Researcher: The target is the ParE-like toxin of a type II toxin-antitoxin system from Caenispirillum bisanense, possibly just one domain of it: MTHLVALPRFQKAAKKMRPAEKAALHDAIRAVVADPAVGDMKVGDLAGTRVHKYRYQATQMLLAYSVSDDGGTITLQAIGTHENFYRDLKRD

The starting nanobody, numbered sequentially along its chain, is: QVQLQESGGGLVQPGGSLRLSCAASGTIADILVLGWYRQAPGKERELVASIWDNGNANYAESVEGRFTISRDNVKNTLYLQMNSLKPEDTAMYYCRDVITDSWGQGTQVTVSS

This is the structural model for those sequences.
Amino acid sequence: MTHLVALPRFQKAAKKMRPAEKAALHDAIRAVVADPAVGDMKVGDLAGTRVHKYRYQATQMLLAYSVSDDGGTITLQAIGTHENFYRDLKRD
Amino acid sequence: QVQLQESGGGLVQPGGSLRLSCAASGTIADILVLGWYRQAPGKERELVASIWDNGNANYAESVEGRFTISRDNVKNTLYLQMNSLKPEDTAMYYCRDVITDSWGQGTQVTVSS
Repeated sequence: MTHLVALPRFQKAAKKMRPAEKAALHDAIRAVVADPAVGDMKVGDLAGTRVHKYRYQATQMLLAYSVSDDGGTITLQAIGTHENFYRDLKRD
Repeated sequence: QVQLQESGGGLVQPGGSLRLSCAASGTIADILVLGWYRQAPGKERELVASIWDNGNANYAESVEGRFTISRDNVKNTLYLQMNSLKPEDTAMYYCRDVITDSWGQGTQVTVSS
């Protein structure tokens, strides 16, 4: 089925999450797996990256990921809020 | 943060079987994807099998048909049933929470006549 790869930046953020926050992240990941095109495709320096927006309590969260050409692998790149998310993502 | 600990390794003859266990300090049902990995001497660590919280499993080609990954949320344990063992399966075996990159300390499996 779908192969899931997680990059270090994503894993570091996920490791810090409390249980309820992680549960919301897991639901966001399930949504991406169910429909890999759900996230907005980015352009320019972030070409090939999709960003899926989801809500945790009052906060809008961003999940950056990419999908392999055959659709069989989803790479989880980062999680965050809008301001620091794009800045940090571009630094990689 | 979940703590993971492997057990069940040992010395076994070719063609034999072993079942590895991975105990978790937290709730395994809250872990989206768990995996078994192995590292043979002089080689890089490689994926053996992974399993999602809904039970969907993936296997490396080298072990498909011989190994079975499973999780038991009641016993809070991840398992790897290894059948028809070969000398090439000799390695240190680790369990891992794929999302957080949390690893156990490993259990040794040695397949030798």

Modeller: Every structure and every effect on binding discussed here is computed, not measured.

Researcher: The first step is D30Q in CDR1, where the binder's Asp30 grazes the target's His26. What happens?

Modeller: The modelled interaction stays about the same, and the starting design remains the parent, the best design so far. Gln30 also just grazes His26, so the charge here probably matters little.

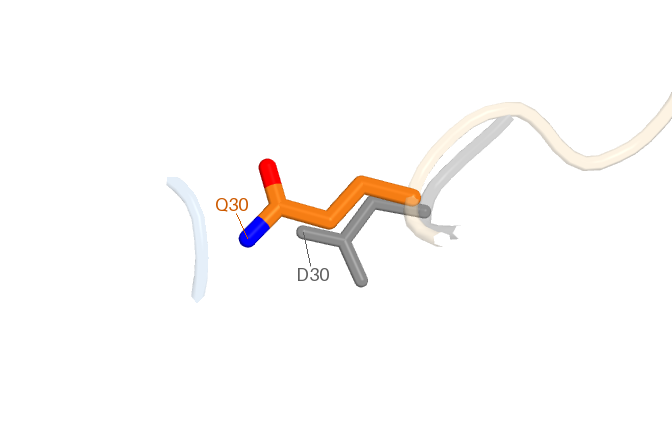
D30Q, with no target residue near enough to draw; close-ups show old side chains in gray, new ones in orange and target residues in blue. Throughout, dashed lines are the polar contacts of just the one model drawn; a bond that most other predictions lack is treated as absent in the text.

Researcher: What about T100R in CDR3? Thr100 rests against the target's Lys15.

Modeller: The modelled interaction gets much weaker, so Thr100 stays. No reliable binding pose emerges. A long, positive arginine may crowd this spot and repel the lysine.

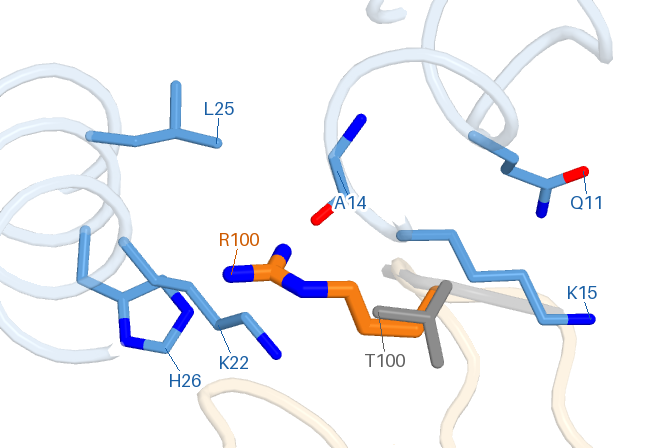
T100R, superimposed on the parent, with target residues including Ala14, Lys15 and Lys22.

Researcher: Next come L32T, V98F and I99V together. Leu32 packs against the target's His26 and Ile29, Val98 makes a backbone hydrogen bond to its Gln11, and Ile99 lies against its Phe10.

Modeller: Together they leave the modelled interaction far weaker, and none is kept. The pose becomes uncertain. Two hydrophobic contact residues shrink while a neighbour gains a ring, which could spoil the fit, but no single edit can be blamed.

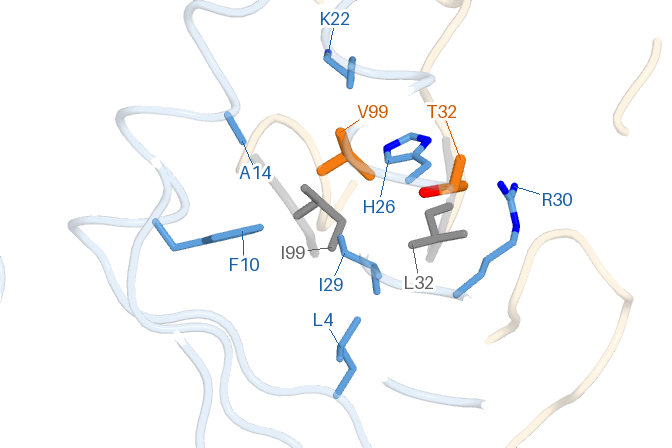
I99V and L32T, superimposed on the parent, with target residues including Phe10, His26 and Ile29.

Researcher: And V98H alone, at the residue whose backbone bonds to the target's Gln11?

Modeller: It is dropped, with a much weaker modelled interaction and no dependable pose. Histidine has the same backbone atoms to offer, so valine's compact, branched side chain may be what holds the loop in position.

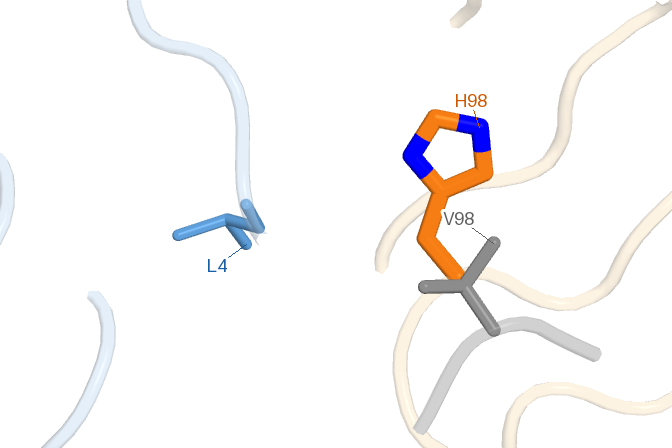
V98H with the target's Leu4.

Researcher: In CDR2, Trp52 packs against the target's Leu4 and Val33. What does W52N do?

Modeller: The modelled interaction gets stronger, and this becomes the parent. Asn52 only brushes the target's Thr2 and Leu4, but contacts appear elsewhere. The binder's own Val33 now packs against Leu4, and its Asn58 hydrogen-bonds to the target's His3. Removing the bulky ring probably lets the binder settle closer to the target's N-terminal strand.

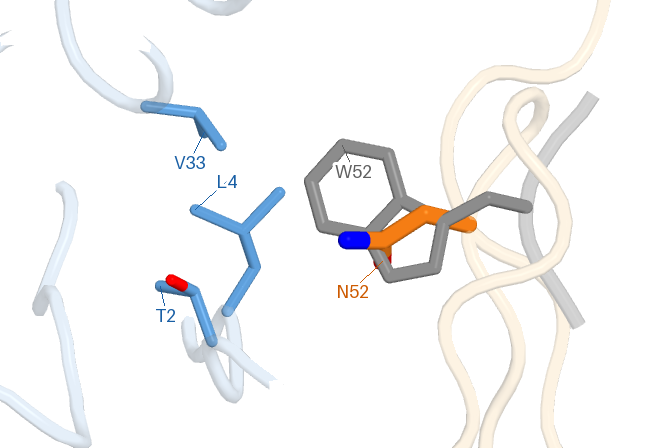
W52N with the target's Thr2, Leu4 and Val33.

Researcher: Now take R96Y, I99P and T100Y in CDR3. Arg96 skims the target's Gln11, Ile99 contacts its Phe10, and Thr100 sits against its Ala14 and Lys15.

Modeller: That combination greatly weakens the modelled interaction, and the parent stands. The binder has no trustworthy placement. Proline could distort the loop and the tyrosines could crowd the target's helix, though their effects can't be separated.

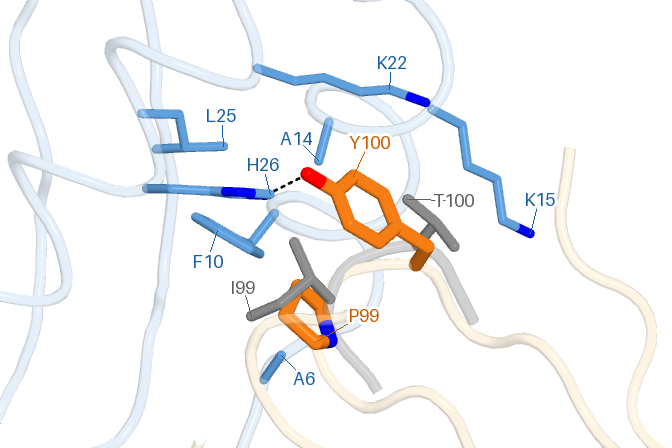
T100Y and I99P with target residues including Phe10, Ala14 and Lys15.

Researcher: Asp101 in CDR3 leans on the target's Gln11. How does D101N fare?

Modeller: There is no real change in the modelled interaction, so the parent keeps Asp101. Asparagine packs against Gln11 too, suggesting that this contact doesn't need a negative charge.

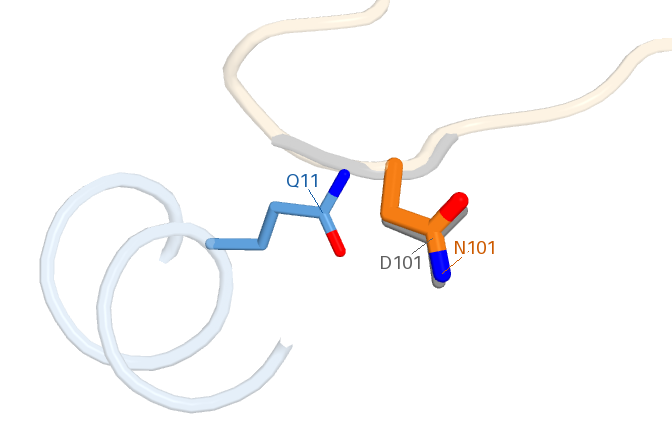
D101N with the target's Gln11.

Researcher: N56D makes the opposite swap in CDR2, where Asn56 packs against the target's Met1.

Modeller: This strengthens the modelled interaction and is carried forward. Asp56 keeps the Met1 contact and adds a hydrogen bond to the backbone of the target's Thr2. A carboxylate is a good acceptor for a backbone NH, which plausibly explains the gain.

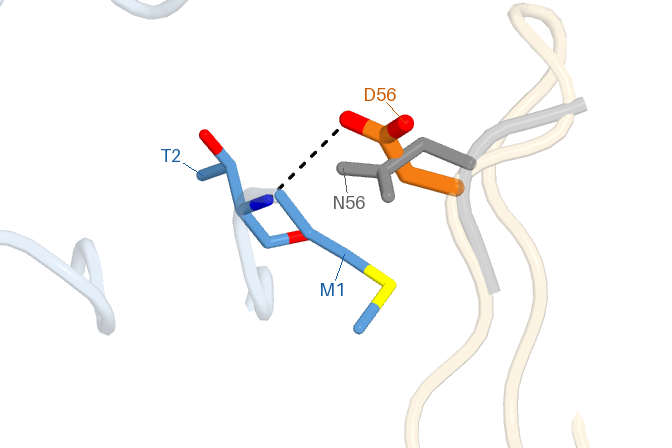
N56D with the target's Met1 and Thr2.

Researcher: What about D53N, also in CDR2? Asp53 forms a salt bridge with the target's Arg30.

Modeller: The modelled interaction becomes far weaker, and Asp53 is retained. The variant has no convincing pose. Asparagine is nearly the same size but neutral, so the charge pairing with Arg30 appears to anchor the binder.

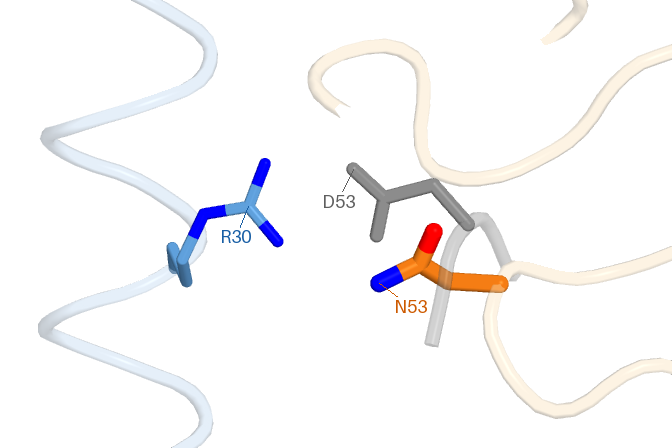
D53N with the target's Arg30.

Researcher: V98S puts a small polar residue in place of Val98, the backbone partner of the target's Gln11.

Modeller: A much weaker modelled interaction results, so valine stays. The binder adopts a different pose, with Ser98 hydrogen-bonded to the target's Arg30. That bond belongs to another arrangement and is no addition to the old interface. Since both histidine and serine do poorly, valine's shape and hydrophobicity probably support the parent's pose.

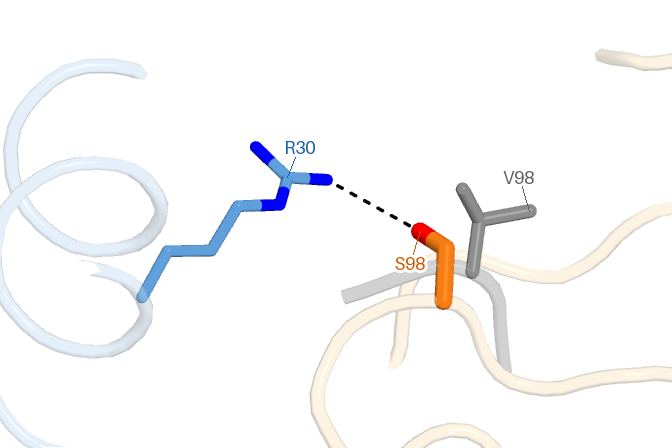
V98S with the target's Arg30, the two binders superimposed.

Researcher: Ser50 in CDR2 makes slight contact with the target's His3. Does S50T change anything?

Modeller: The modelled interaction is essentially unchanged, and so is the parent. Thr50 is just as marginal to His3, and its extra methyl group seems to find little to pack against.

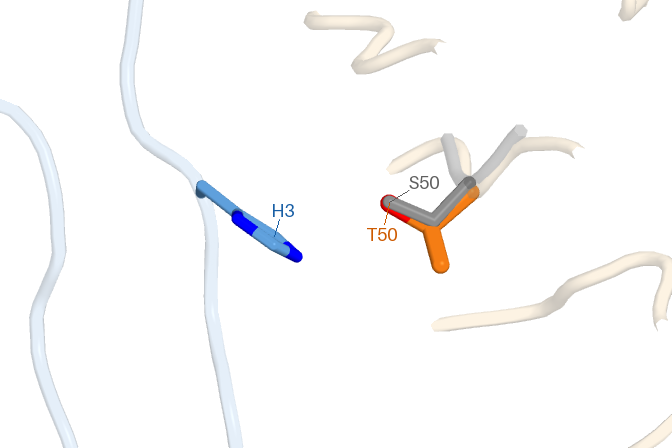
S50T with the target's His3.

Researcher: Consider L32I, A57H and D101E together. Leu32 lies against the target's His26, Ile29 and Arg30, Ala57 grazes its Met1, and Asp101 contacts its Gln11.

Modeller: The modelled interaction weakens sharply, and all three are discarded. Yet Ile32 and Glu101 keep the same partners, and His57 packs more fully against Met1. The contacts don't explain the loss, and no one edit can be singled out.

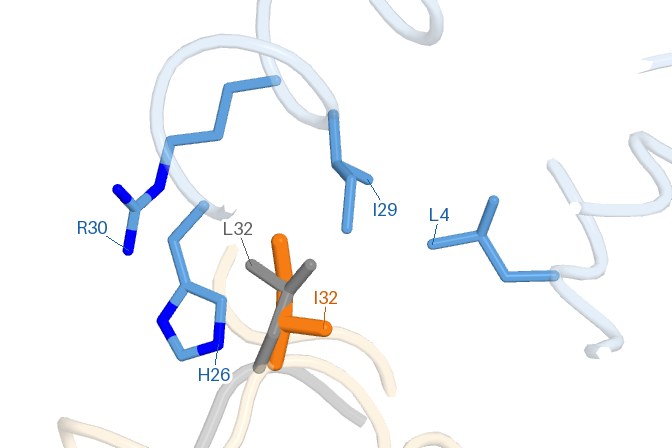
L32I with the target's Leu4, His26, Ile29 and Arg30.

Researcher: How about D56T? Asp56 touches the target's Met1 and hydrogen-bonds to its Thr2 backbone.

Modeller: With threonine the modelled interaction gets weaker, so Asp56 remains. Thr56 still packs against Met1 but lacks the hydrogen bond, as Asn56 did. That supports the bond as the source of aspartate's advantage.

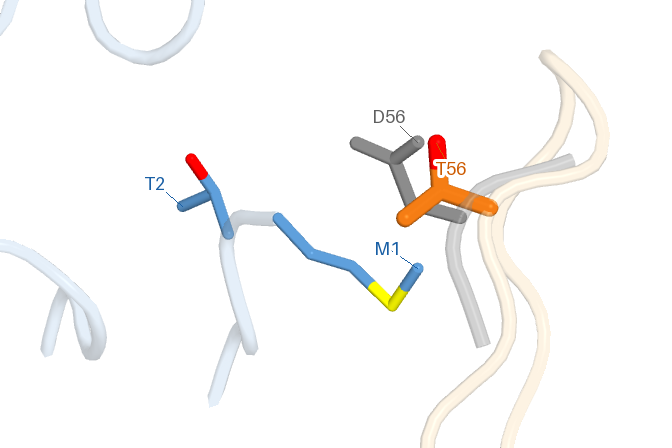
D56T with the target's Met1 and Thr2.

Researcher: L32G removes the CDR1 side chain that rests on the target's His26, Ile29 and Arg30.

Modeller: The modelled interaction is far weaker, and leucine is kept. No pose can be assigned with confidence. Glycine presumably leaves a gap against this helix and loosens the loop. Unlike the earlier combined edits, this ties a loss to position 32 itself.

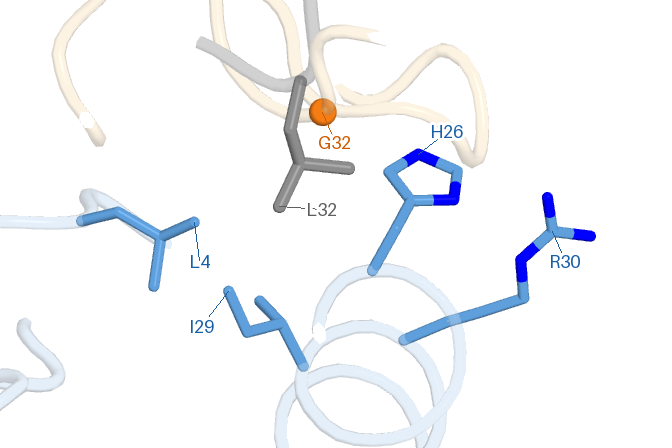
L32G with the target's Leu4, His26, Ile29 and Arg30.

Researcher: And A57G in CDR2, where Ala57 only brushes the target's Met1?

Modeller: It weakens the modelled interaction and isn't adopted. Gly57 still brushes Met1, but the neighbouring Asp56 loses its hydrogen bond to the target's Thr2. Glycine's flexibility may let that part of the binder slip out of position.

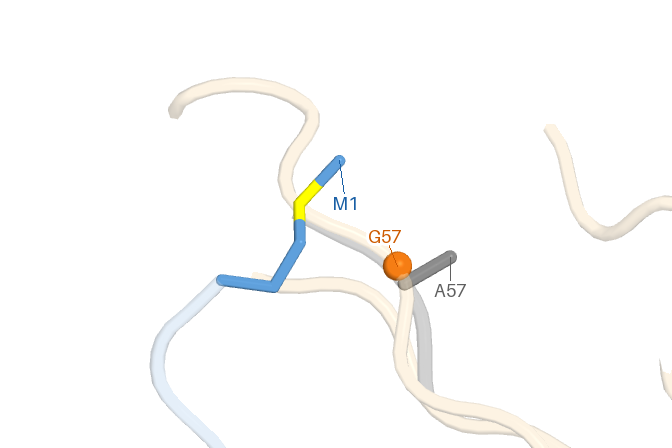
A57G with the target's Met1.

Researcher: Now N52I, D101N and S102N. In the current parent, Asn52 hydrogen-bonds to the target's Thr2 backbone and packs against its Leu4. Asp101 contacts its Gln11, and Ser102 grazes its Lys15.

Modeller: The modelled interaction comes out stronger, and all three are carried forward. Ile52 gives up the hydrogen bond and packs against both Thr2 and Leu4. Asn101 stays against Gln11, while Asn102 has no consistent target contact. Isoleucine may offer hydrophobic contact without tryptophan's bulk, and D101N alone made little difference earlier. Still, N52I is never tested alone, so the gain belongs to the set.

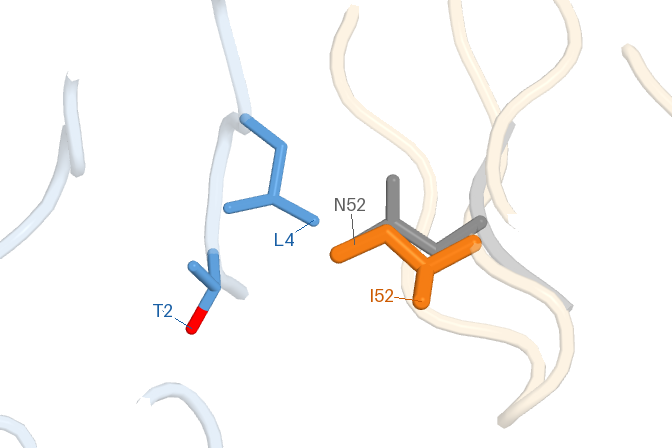
N52I with the target's Thr2 and Leu4.

Researcher: Which design is best overall?

Modeller: That last one, which differs from the start by W52I, N56D, D101N and S102N. Its modelled interaction is far stronger than the starting design's, and its interface is predicted with confidence. Its sequence is: QVQLQESGGGLVQPGGSLRLSCAASGTIADILVLGWYRQAPGKERELVASIIDNGDANYAESVEGRFTISRDNVKNTLYLQMNSLKPEDTAMYYCRDVITNNWGQGTQVTVSS

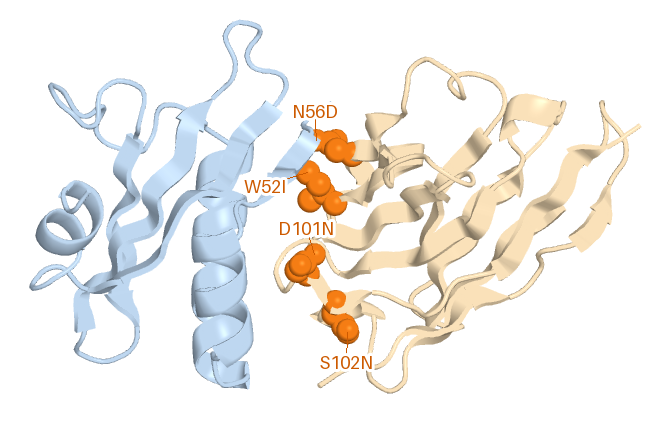
The whole final complex, with the target in pale blue, the binder in pale orange and side chains that differ from the start as orange spheres.

Researcher: So what does this target want from a binder?

Modeller: The predictions favor contacts across three patches. On the target helix bearing His26, Ile29 and Arg30, they favor the binder's Leu32 for packing and a negative charge at position 53 to pair with Arg30.

Along the target's N-terminal segment, they favor a medium-sized residue at binder position 52, with isoleucine in the best design, and the binder's Val33 against Leu4. The binder's Asp56 bonds to the Thr2 backbone, apparently steadied by Ala57, and Asn58 bonds to His3.

On the target helix bearing Phe10, Gln11 and Lys15, they favor keeping the binder's Val98, Ile99 and Thr100, although Ile99 is only ever changed in combination. Aspartate or asparagine serves at position 101, and the mild swaps at the peripheral positions 30 and 50 make little difference.

The predictions argue against tryptophan at 52, glycine at 32 or 57, neutralizing Asp53, threonine at 56, histidine or serine at 98, and arginine at 100.